# Reading an antibody interface with a winged helix-turn-helix protein

The target is a bacterial winged helix-turn-helix domain-containing protein: MLTVKIGENAGLVWNALQGGALSTKALKKATKLKEADLNLALGWLAREDKIGFEVTDAETLVSLK

The starting antibody Fv has a heavy chain (HC) and a light chain (LC), each numbered sequentially: VH: EVQLVQSGAEVKKPGASVKVSCKASGYISTSQPTHWVRQAPGQGLEWIGYIRAGIGITTYARKFQGRVTMTADTSTSTVYMELSSLRSEDTAVYYCARPSVRIPLATAYWGQGTLVTVSS VL: DVQVTQSPSSLSASVGDRVTITCRSSQSVRDLKGINQLSWYLHKPGKAPQLLIYEASNRLSGVPDRFSGSGSGTDFTLTISSLQPEDFATYYCQQGRIFPWTFGQGTKVEIK

The two are predicted to dock like this:
Amino acid sequence: MLTVKIGENAGLVWNALQGGALSTKALKKATKLKEADLNLALGWLAREDKIGFEVTDAETLVSLK
Amino acid sequence: EVQLVQSGAEVKKPGASVKVSCKASGYISTSQPTHWVRQAPGQGLEWIGYIRAGIGITTYARKFQGRVTMTADTSTSTVYMELSSLRSEDTAVYYCARPSVRIPLATAYWGQGTLVTVSS
Amino acid sequence: DVQVTQSPSSLSASVGDRVTITCRSSQSVRDLKGINQLSWYLHKPGKAPQLLIYEASNRLSGVPDRFSGSGSGTDFTLTISSLQPEDFATYYCQQGRIFPWTFGQGTKVEIK
């Protein structure tokens, strides 16, 4: 089911961030998720208020709240 | 307490690979990270990357991307770091290190270190 | 990457001296919870590094109270209030806010 897959992918992203902030590019590499799956997982975590974003000229950093 | 025991010293030629092991005692967790840090002679500490065992998540410093591979055997509580295409500047003491649960963004537990010497 | 710079690179001191080491990061290491993710380690030749201070100012259990950390954002200080014979070592700061984790270049504290 799609909802279960999104939740599982959100878990991978959450675990990748336990050691510090990562750019969205680095998160894709660390989790091995396709971009679409990564974005859905980020949306899941953002809706749960588990992550924050820092946007710079060069990159978007994601970190745990 | 957690104890981290690393494999013994290695002597390698340029172009070879080395695989260092780090066995943990005192706790088992598939999501607990293991970090790798090295110190070349006369140099400071250098972070190589980390692995979250069991789920296969790794993050490597850019300098080592493409040459380092970290793996884990969760059944033996052992993680491995393999560094390929060795050069003389890779001569260093290699440490594994782990955070404690309460202190996730620093490393309270350290292995004894593994000297890797790369020489012609 | 976050660059972390220590000062001084080395110093000579006597037992009983007050020692101050500074650490400056190229960007803030304060996380979204407001916690400064800056740690201090002690390293002696032939031994593993030893964590002393985490989150800028918290002593790890078992670390003597002569060690203290302070600072926020980008500027941090490790102070040893009265240097002991076992404190002659190299000290490193480390930021844990943003991957890759980075260490300062180290400060060697030598006996005068």

Nothing here has been measured at the bench; all structures and effects on binding are a model's predictions.

## The helix around target Asn15 and the loop that follows

Step 1 changes HC Arg52 to Phe in CDR-H2. The arginine lies against target Asn15 and Gln18, and hydrogen bonds to both the side chain and backbone of that asparagine. Next to the running best, for now the starting design, the Phe variant is predicted to bind far worse. It has no reliable modelled pose to inspect. A rigid ring cannot replace those hydrogen bonds, and may be harder to accommodate against the helix than a flexible chain.

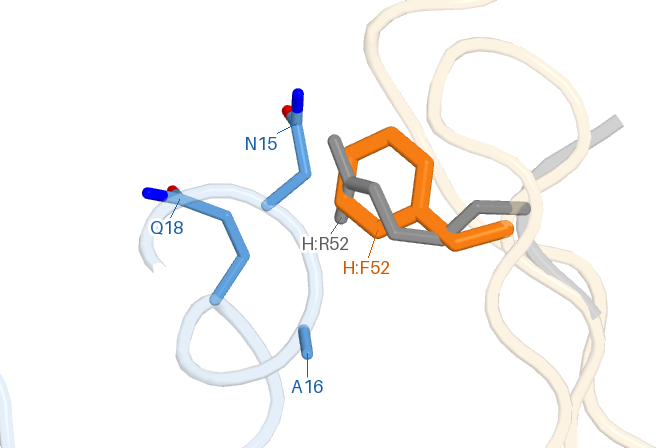
HC Arg52 to Phe, laid onto the earlier design's pose, with the old side chain gray, the new one orange, and target Asn15, Ala16 and Gln18 blue. Here and below, any dashes link polar atoms that lie close in one sampled model; some don't hold up in repeat predictions, and the text doesn't count them.

Step 2 changes HC Leu105 to Met in CDR-H3, where the leucine rests on Gly19 of the target loop. The binder carrying Met is predicted to underperform the running best, so Leu stays. The model cannot place this variant with confidence. Glycine leaves its backbone exposed, and branched leucine may cover that surface better than the more flexible methionine.

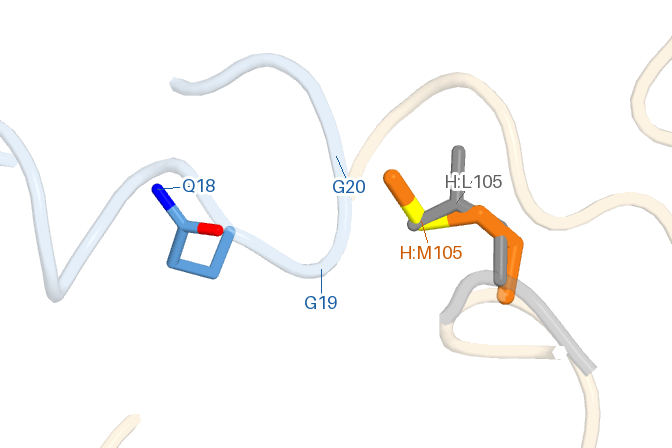
HC Leu105 to Met, with target Gln18, Gly19 and Gly20.

Step 3 changes LC Phe99 to Val in CDR-L3. The phenylalanine touches target Gly19, Gly20 and Leu22, while its backbone hydrogen bonds to that of target Ala21. The Val variant shows better predicted binding and becomes the running best. Valine keeps the backbone bond and the contacts with target Gly20 and Leu22. Since it adds no contact, the likely benefit is that a smaller side chain lets the two loops meet more comfortably.

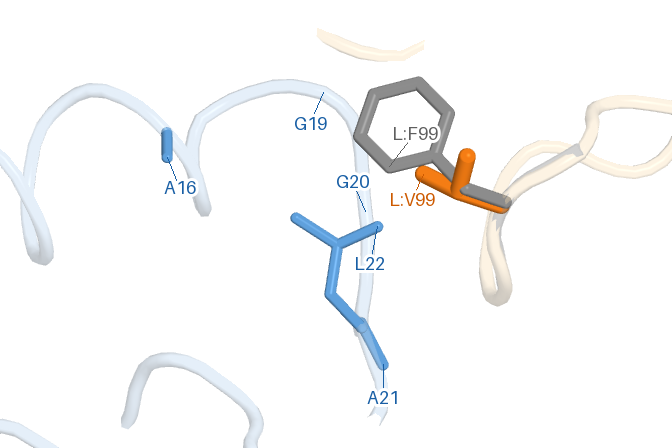
LC Phe99 to Val, with target Ala16, Gly19, Gly20, Ala21 and Leu22.

Step 4 changes HC Arg52 to Ser. In the running best, the arginine leans on target Asn15 and hydrogen bonds to it. Versus that design, the Ser variant is predicted to bind far better, and the edit is carried forward.

Serine still touches target Asn15, and its neighbours gain contacts: HC Pro33 meets target Gln18, HC Ile55 meets target Leu12, and HC Tyr50 hydrogen bonds to the backbone of target Gly19. Meanwhile LC Leu32 loses target Ser63. Removing a long side chain probably lets the HC settle closer to the helix, a reminder that a residue can make good contacts while obstructing others.

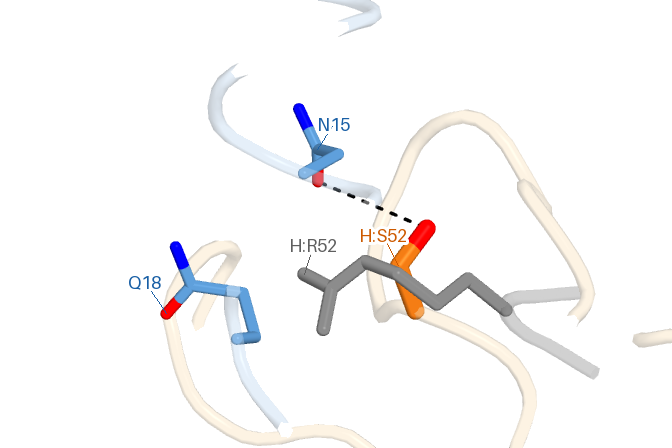
HC Arg52 to Ser, with target Asn15 and Gln18.

Step 5 changes LC Val99 to Phe, restoring the ring now that HC Ser52 is present. Here the valine touches target Gly19, Gly20 and Leu22 and shares a backbone hydrogen bond with target Ala21. In the Phe variant, predicted binding is far weaker than in the running best, so Val stays. No dependable pose emerges, but the direction agrees with step 3 and suggests that the ring crowds the target loop.

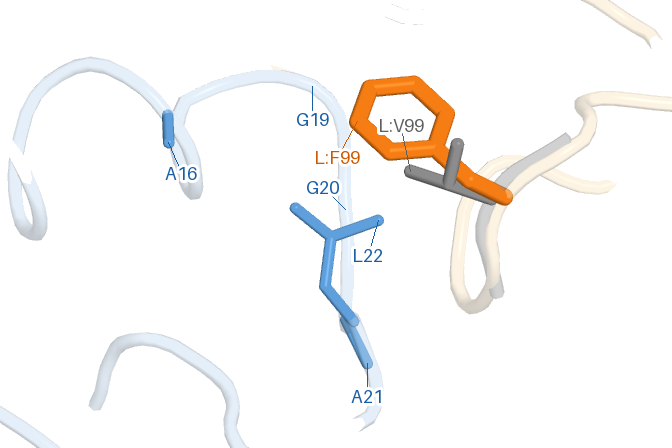
LC Val99 to Phe, with target Ala16, Gly19, Gly20, Ala21 and Leu22.

## The first CDR of each chain

Step 6 changes HC Ser31 to Gln in CDR-H1, where the serine only grazes target Trp14 and Gln18. Next to the running best, the Gln variant is predicted to bind about equally well and is not adopted. Glutamine merely brushes target Gln18. Both polar side chains probably remain largely in water and contribute little.

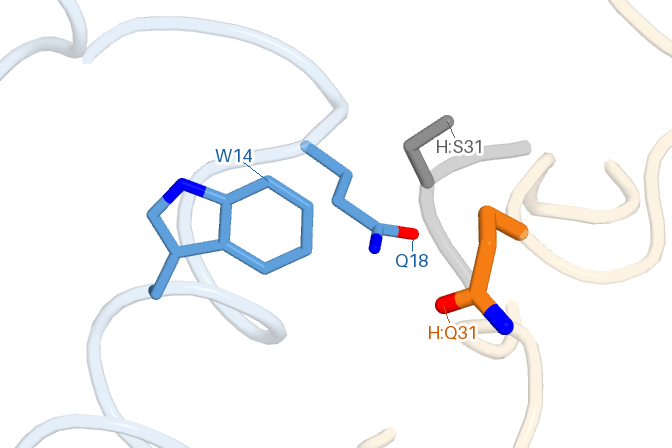
HC Ser31 to Gln, with target Trp14 and Gln18.

Step 7 changes LC Lys33 to Phe in CDR-L1. The lysine lies alongside Lys65, the last residue of the target sequence. The binder carrying Phe is predicted to underperform the running best and is set aside. The ring still touches target Lys65, so the contacts do not explain the drop. One possibility is that this spot is too exposed to suit a large hydrophobic group.

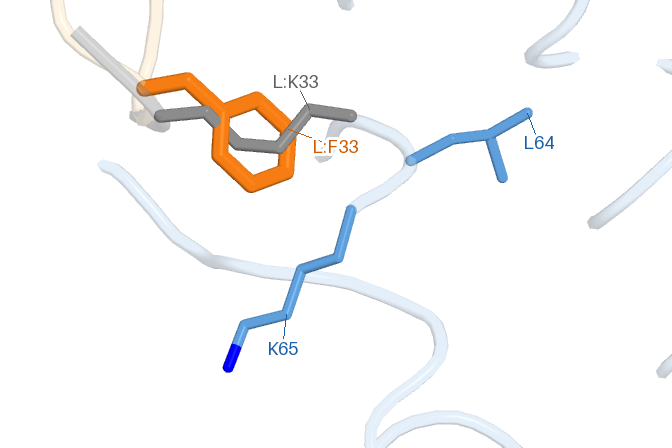
LC Lys33 to Phe, with target Leu64 and Lys65.

## CDR-H2 and the target helices

Step 8 changes HC Thr59 to Val. The threonine sits just within reach of target Leu22 and Ala30. The Val variant shows better predicted binding and takes over as the running best. Valine now rests against target Leu22. The two side chains have nearly the same shape, with a methyl replacing a hydroxyl, so the gain likely comes from offering leucine a nonpolar partner.

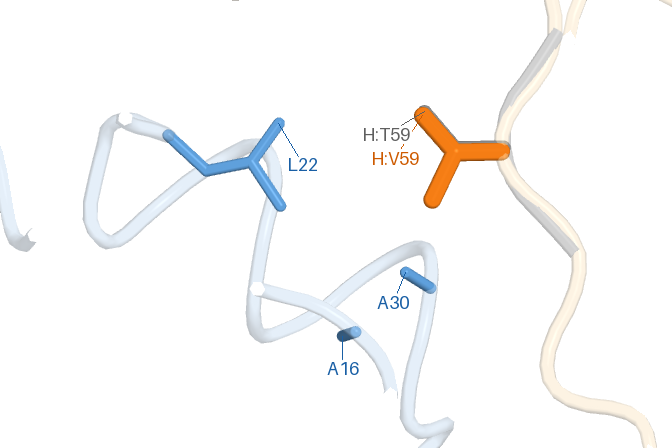
HC Thr59 to Val, with target Ala16, Leu22 and Ala30.

Step 9 changes HC Ile57 to Phe. The isoleucine nestles against Leu12, Asn15 and Ala16 on one face of the target helix. Versus the running best, the Phe variant is predicted to bind far worse. The ring keeps target Ala16 but trades the other two for target Ala30 and Thr31. HC Pro33 loses target Gln18, HC Ser52 stops packing against target Asn15, and HC Tyr50 loses its hydrogen bond to target Gly19. The added bulk seems to lever these neighbours away.

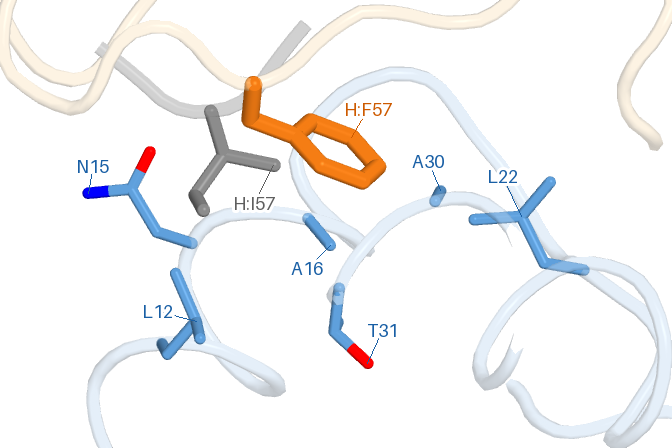
HC Ile57 to Phe, with target Leu12, Asn15, Ala16, Leu22, Ala30 and Thr31.

Step 10 changes HC Ile57 to Trp, again replacing the isoleucine that sits on target Leu12, Asn15 and Ala16. In the Trp variant, predicted binding is far weaker than in the running best, and Ile stays. Tryptophan spreads across target Leu12, Val13, Ala16, Ala30 and Thr31, but the hydrogen bonds from HC Tyr50 to target Gly19 and from HC Ser52 to target Asn15 disappear. Broader contact at one position apparently cannot repay the disruption around it.

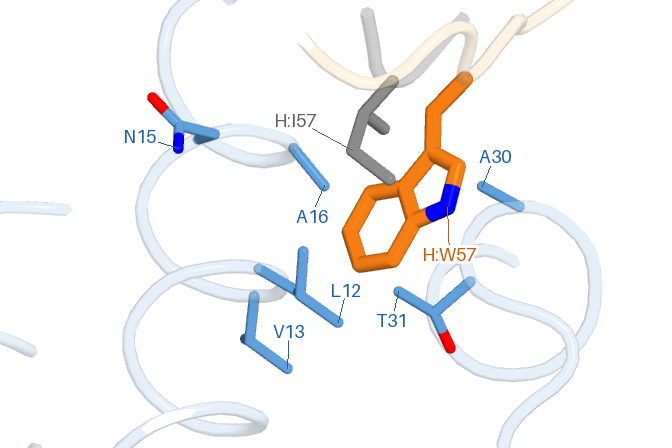
HC Ile57 to Trp, with target Leu12, Val13, Asn15, Ala16, Ala30 and Thr31.

Step 11 changes HC Ser52 to Gly. In the current design, the serine both touches target Asn15 and hydrogen bonds to it. Next to the running best, the Gly variant is predicted to bind about equally well, and Ser is retained. Glycine scarcely reaches target Asn15 and Gln18, but the backbones of HC Ala53 and Gly56 now hydrogen bond to that asparagine, and HC Ile55 meets target Gly11. Small size may matter more than the hydroxyl, for which the backbone can apparently stand in.

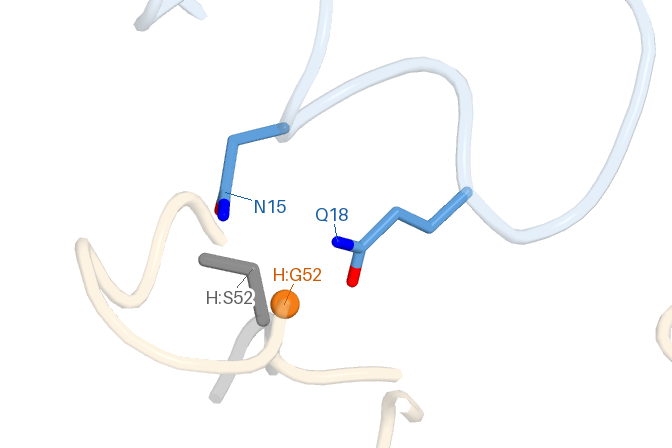
HC Ser52 to Gly, with target Asn15 and Gln18.

## CDR-L1 beside the target's strands and tail

Step 12 changes LC Lys33 to Gln, removing a positive charge that lies against target Lys65. The binder carrying Gln is predicted to roughly match the running best, which stays as it is. Glutamine keeps the contact. Two adjacent lysines might be expected to repel, but this result suggests that any such cost is small, perhaps because water screens the charges.

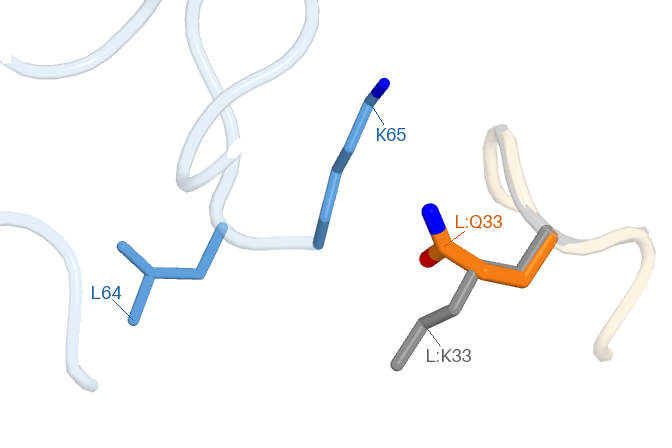
LC Lys33 to Gln, with target Leu64 and Lys65.

Step 13 changes LC Leu32 to Met. The leucine covers Gly52 in a target strand. The Met variant shows essentially unchanged predicted binding and is not carried forward. Methionine keeps target Gly52 and also reaches target Glu54. The extra contact may be too slight to matter, or offset by the cost of ordering a flexible side chain.

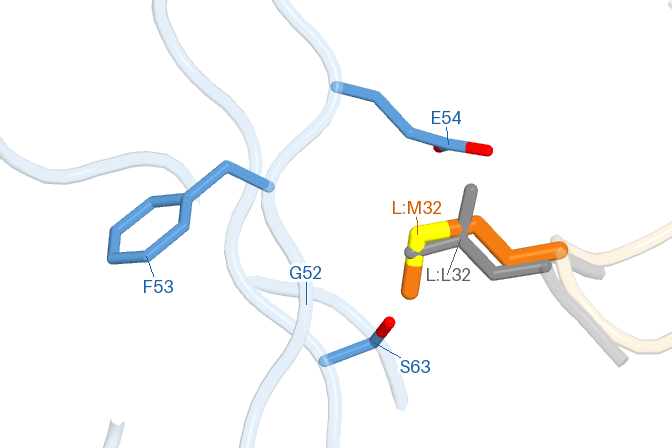
LC Leu32 to Met, with target Gly52, Phe53, Glu54 and Ser63.

Step 14 changes LC Lys33 to Arg, keeping the charge where the lysine meets target Lys65. Versus the running best, the Arg variant is predicted to bind about equally well, so Lys remains. Arginine makes only glancing contact with target Lys65. With Lys, Gln and Arg comparable and Phe worse, polarity seems to count for more here than the contact itself.

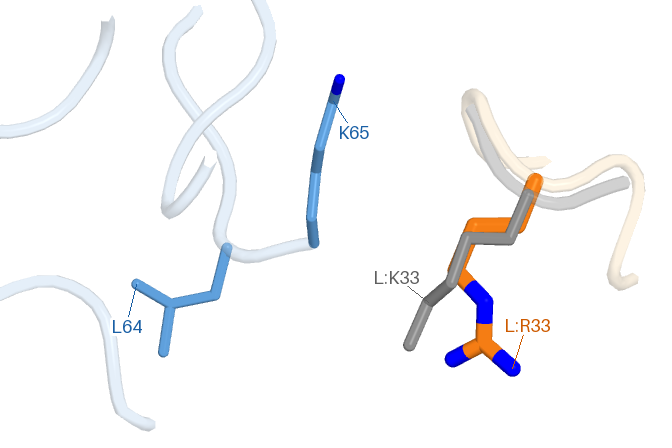
LC Lys33 to Arg, with target Leu64 and Lys65.

## Along CDR-H2 and CDR-L3

Step 15 changes HC Ile55 to Tyr in CDR-H2, where the isoleucine touches target Leu12 and Asn15. In the Tyr variant, predicted binding is about as strong as in the running best, and the edit is not kept. Tyrosine holds both contacts and adds target Gly11, while its backbone and that of HC Ala53 hydrogen bond to target Asn15. However, HC Ile57 loses target Leu12. There appears to be room for a ring here, with gains and losses roughly cancelling.

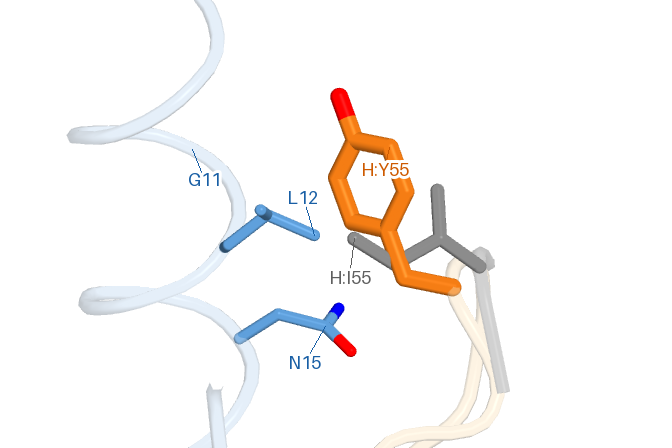
HC Ile55 to Tyr, with target Gly11, Leu12 and Asn15.

Step 16 changes LC Arg97 to Lys in CDR-L3. The arginine forms a salt bridge with target Glu54 and a backbone-to-backbone hydrogen bond with target Ala21. Next to the running best, the Lys variant is predicted to bind about equally well, and Arg stays. Both interactions survive, and the backbone of HC Ile55 gains a hydrogen bond to target Asn15. Either positive side chain seems able to partner the glutamate.

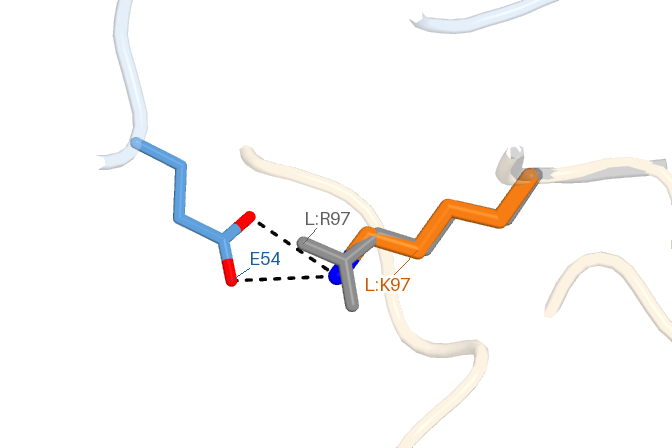
LC Arg97 to Lys, with target Glu54.

Step 17 changes HC Thr58 to Leu in CDR-H2, where the threonine only skims target Ala30. The binder carrying Leu is predicted to underperform the running best and is dropped. Leucine has the same faint contact, but its neighbours change. HC Ser52 and Ile57 stop packing against target Asn15, HC Val59 loses target Leu22, and HC Ile57 picks up target Thr31. Threonine may therefore help hold this stretch of the binder in position.

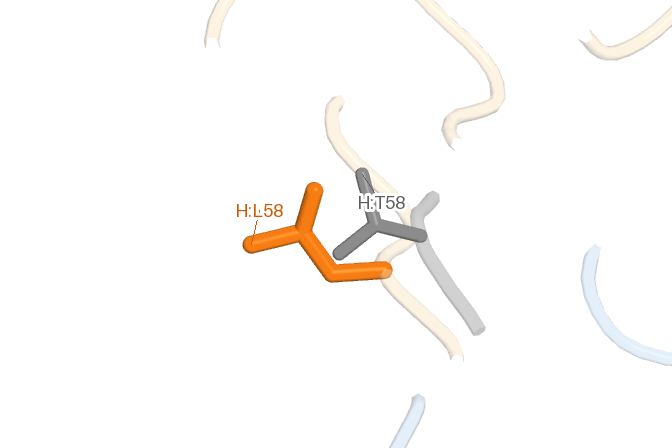
HC Thr58 to Leu, with no target residue near enough to be drawn.

Step 18 changes HC Ser52 to His, replacing the serine that touches and hydrogen bonds to target Asn15. The His variant shows poorer predicted binding, so Ser stays. Histidine hardly contacts that asparagine, the hydrogen bond is gone, and HC Pro33 loses target Gln18. Limited room is the simplest reading of this position, since Ser and Gly fare better than Arg, His and Phe.

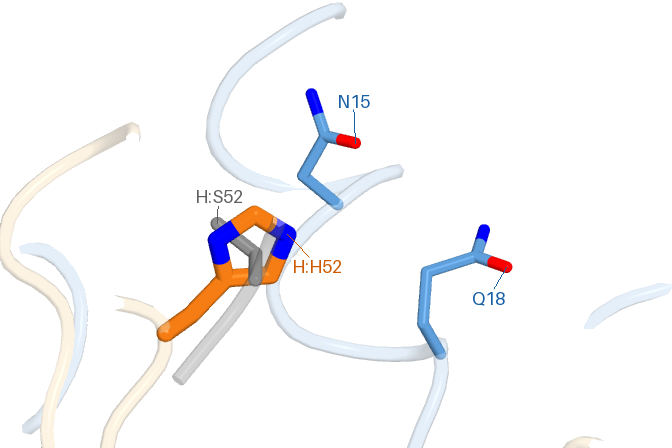
HC Ser52 to His, with target Asn15 and Gln18.

## The whole interface

The best design in the series carries HC Arg52 to Ser, HC Thr59 to Val and LC Phe99 to Val. It is predicted to bind far better than the start, and its interface is modelled with confidence.

Its sequence is: VH: EVQLVQSGAEVKKPGASVKVSCKASGYISTSQPTHWVRQAPGQGLEWIGYISAGIGITVYARKFQGRVTMTADTSTSTVYMELSSLRSEDTAVYYCARPSVRIPLATAYWGQGTLVTVSS VL: DVQVTQSPSSLSASVGDRVTITCRSSQSVRDLKGINQLSWYLHKPGKAPQLLIYEASNRLSGVPDRFSGSGSGTDFTLTISSLQPEDFATYYCQQGRIVPWTFGQGTKVEIK

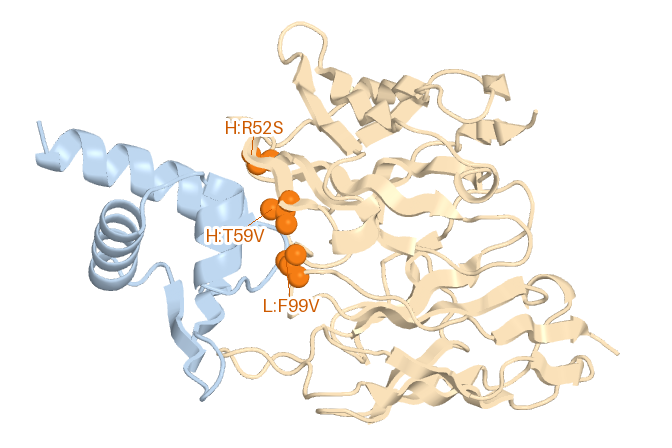
The whole final complex, with the target pale blue, the binder pale orange, and the side chains that differ from the start as orange spheres.

Against the helix bearing target Leu12, Asn15 and Ala16, the predictions favor a close-fitting CDR-H2. That means a small residue, Ser or Gly, at HC 52 and a branched aliphatic one, Ile, at HC 57. Beside them, Thr is preferred to Leu at HC 58, and nonpolar Val at HC 59 suits target Leu22.

Along the target loop from Gly19 to Leu22, they favor compact Val at LC 99 and Leu over Met at HC 105. Much of the modelled recognition here involves the target's backbone, which forms hydrogen bonds with HC Tyr50, LC Trp101 and the backbones of LC 97 and 99. No edit tests that tyrosine or tryptophan, so their importance is inferred from contacts alone. At LC 97, either Arg or Lys supplies the salt bridge to target Glu54.

There is more freedom at HC 31, HC 55 and LC 32, each of which tolerates the one alternative tried, and at LC 33, which accepts long polar side chains. The predictions argue against rings at HC 52, HC 57, LC 33 and LC 99, and above all against bulk that gains contacts of its own while displacing its neighbours from the target helix and loop.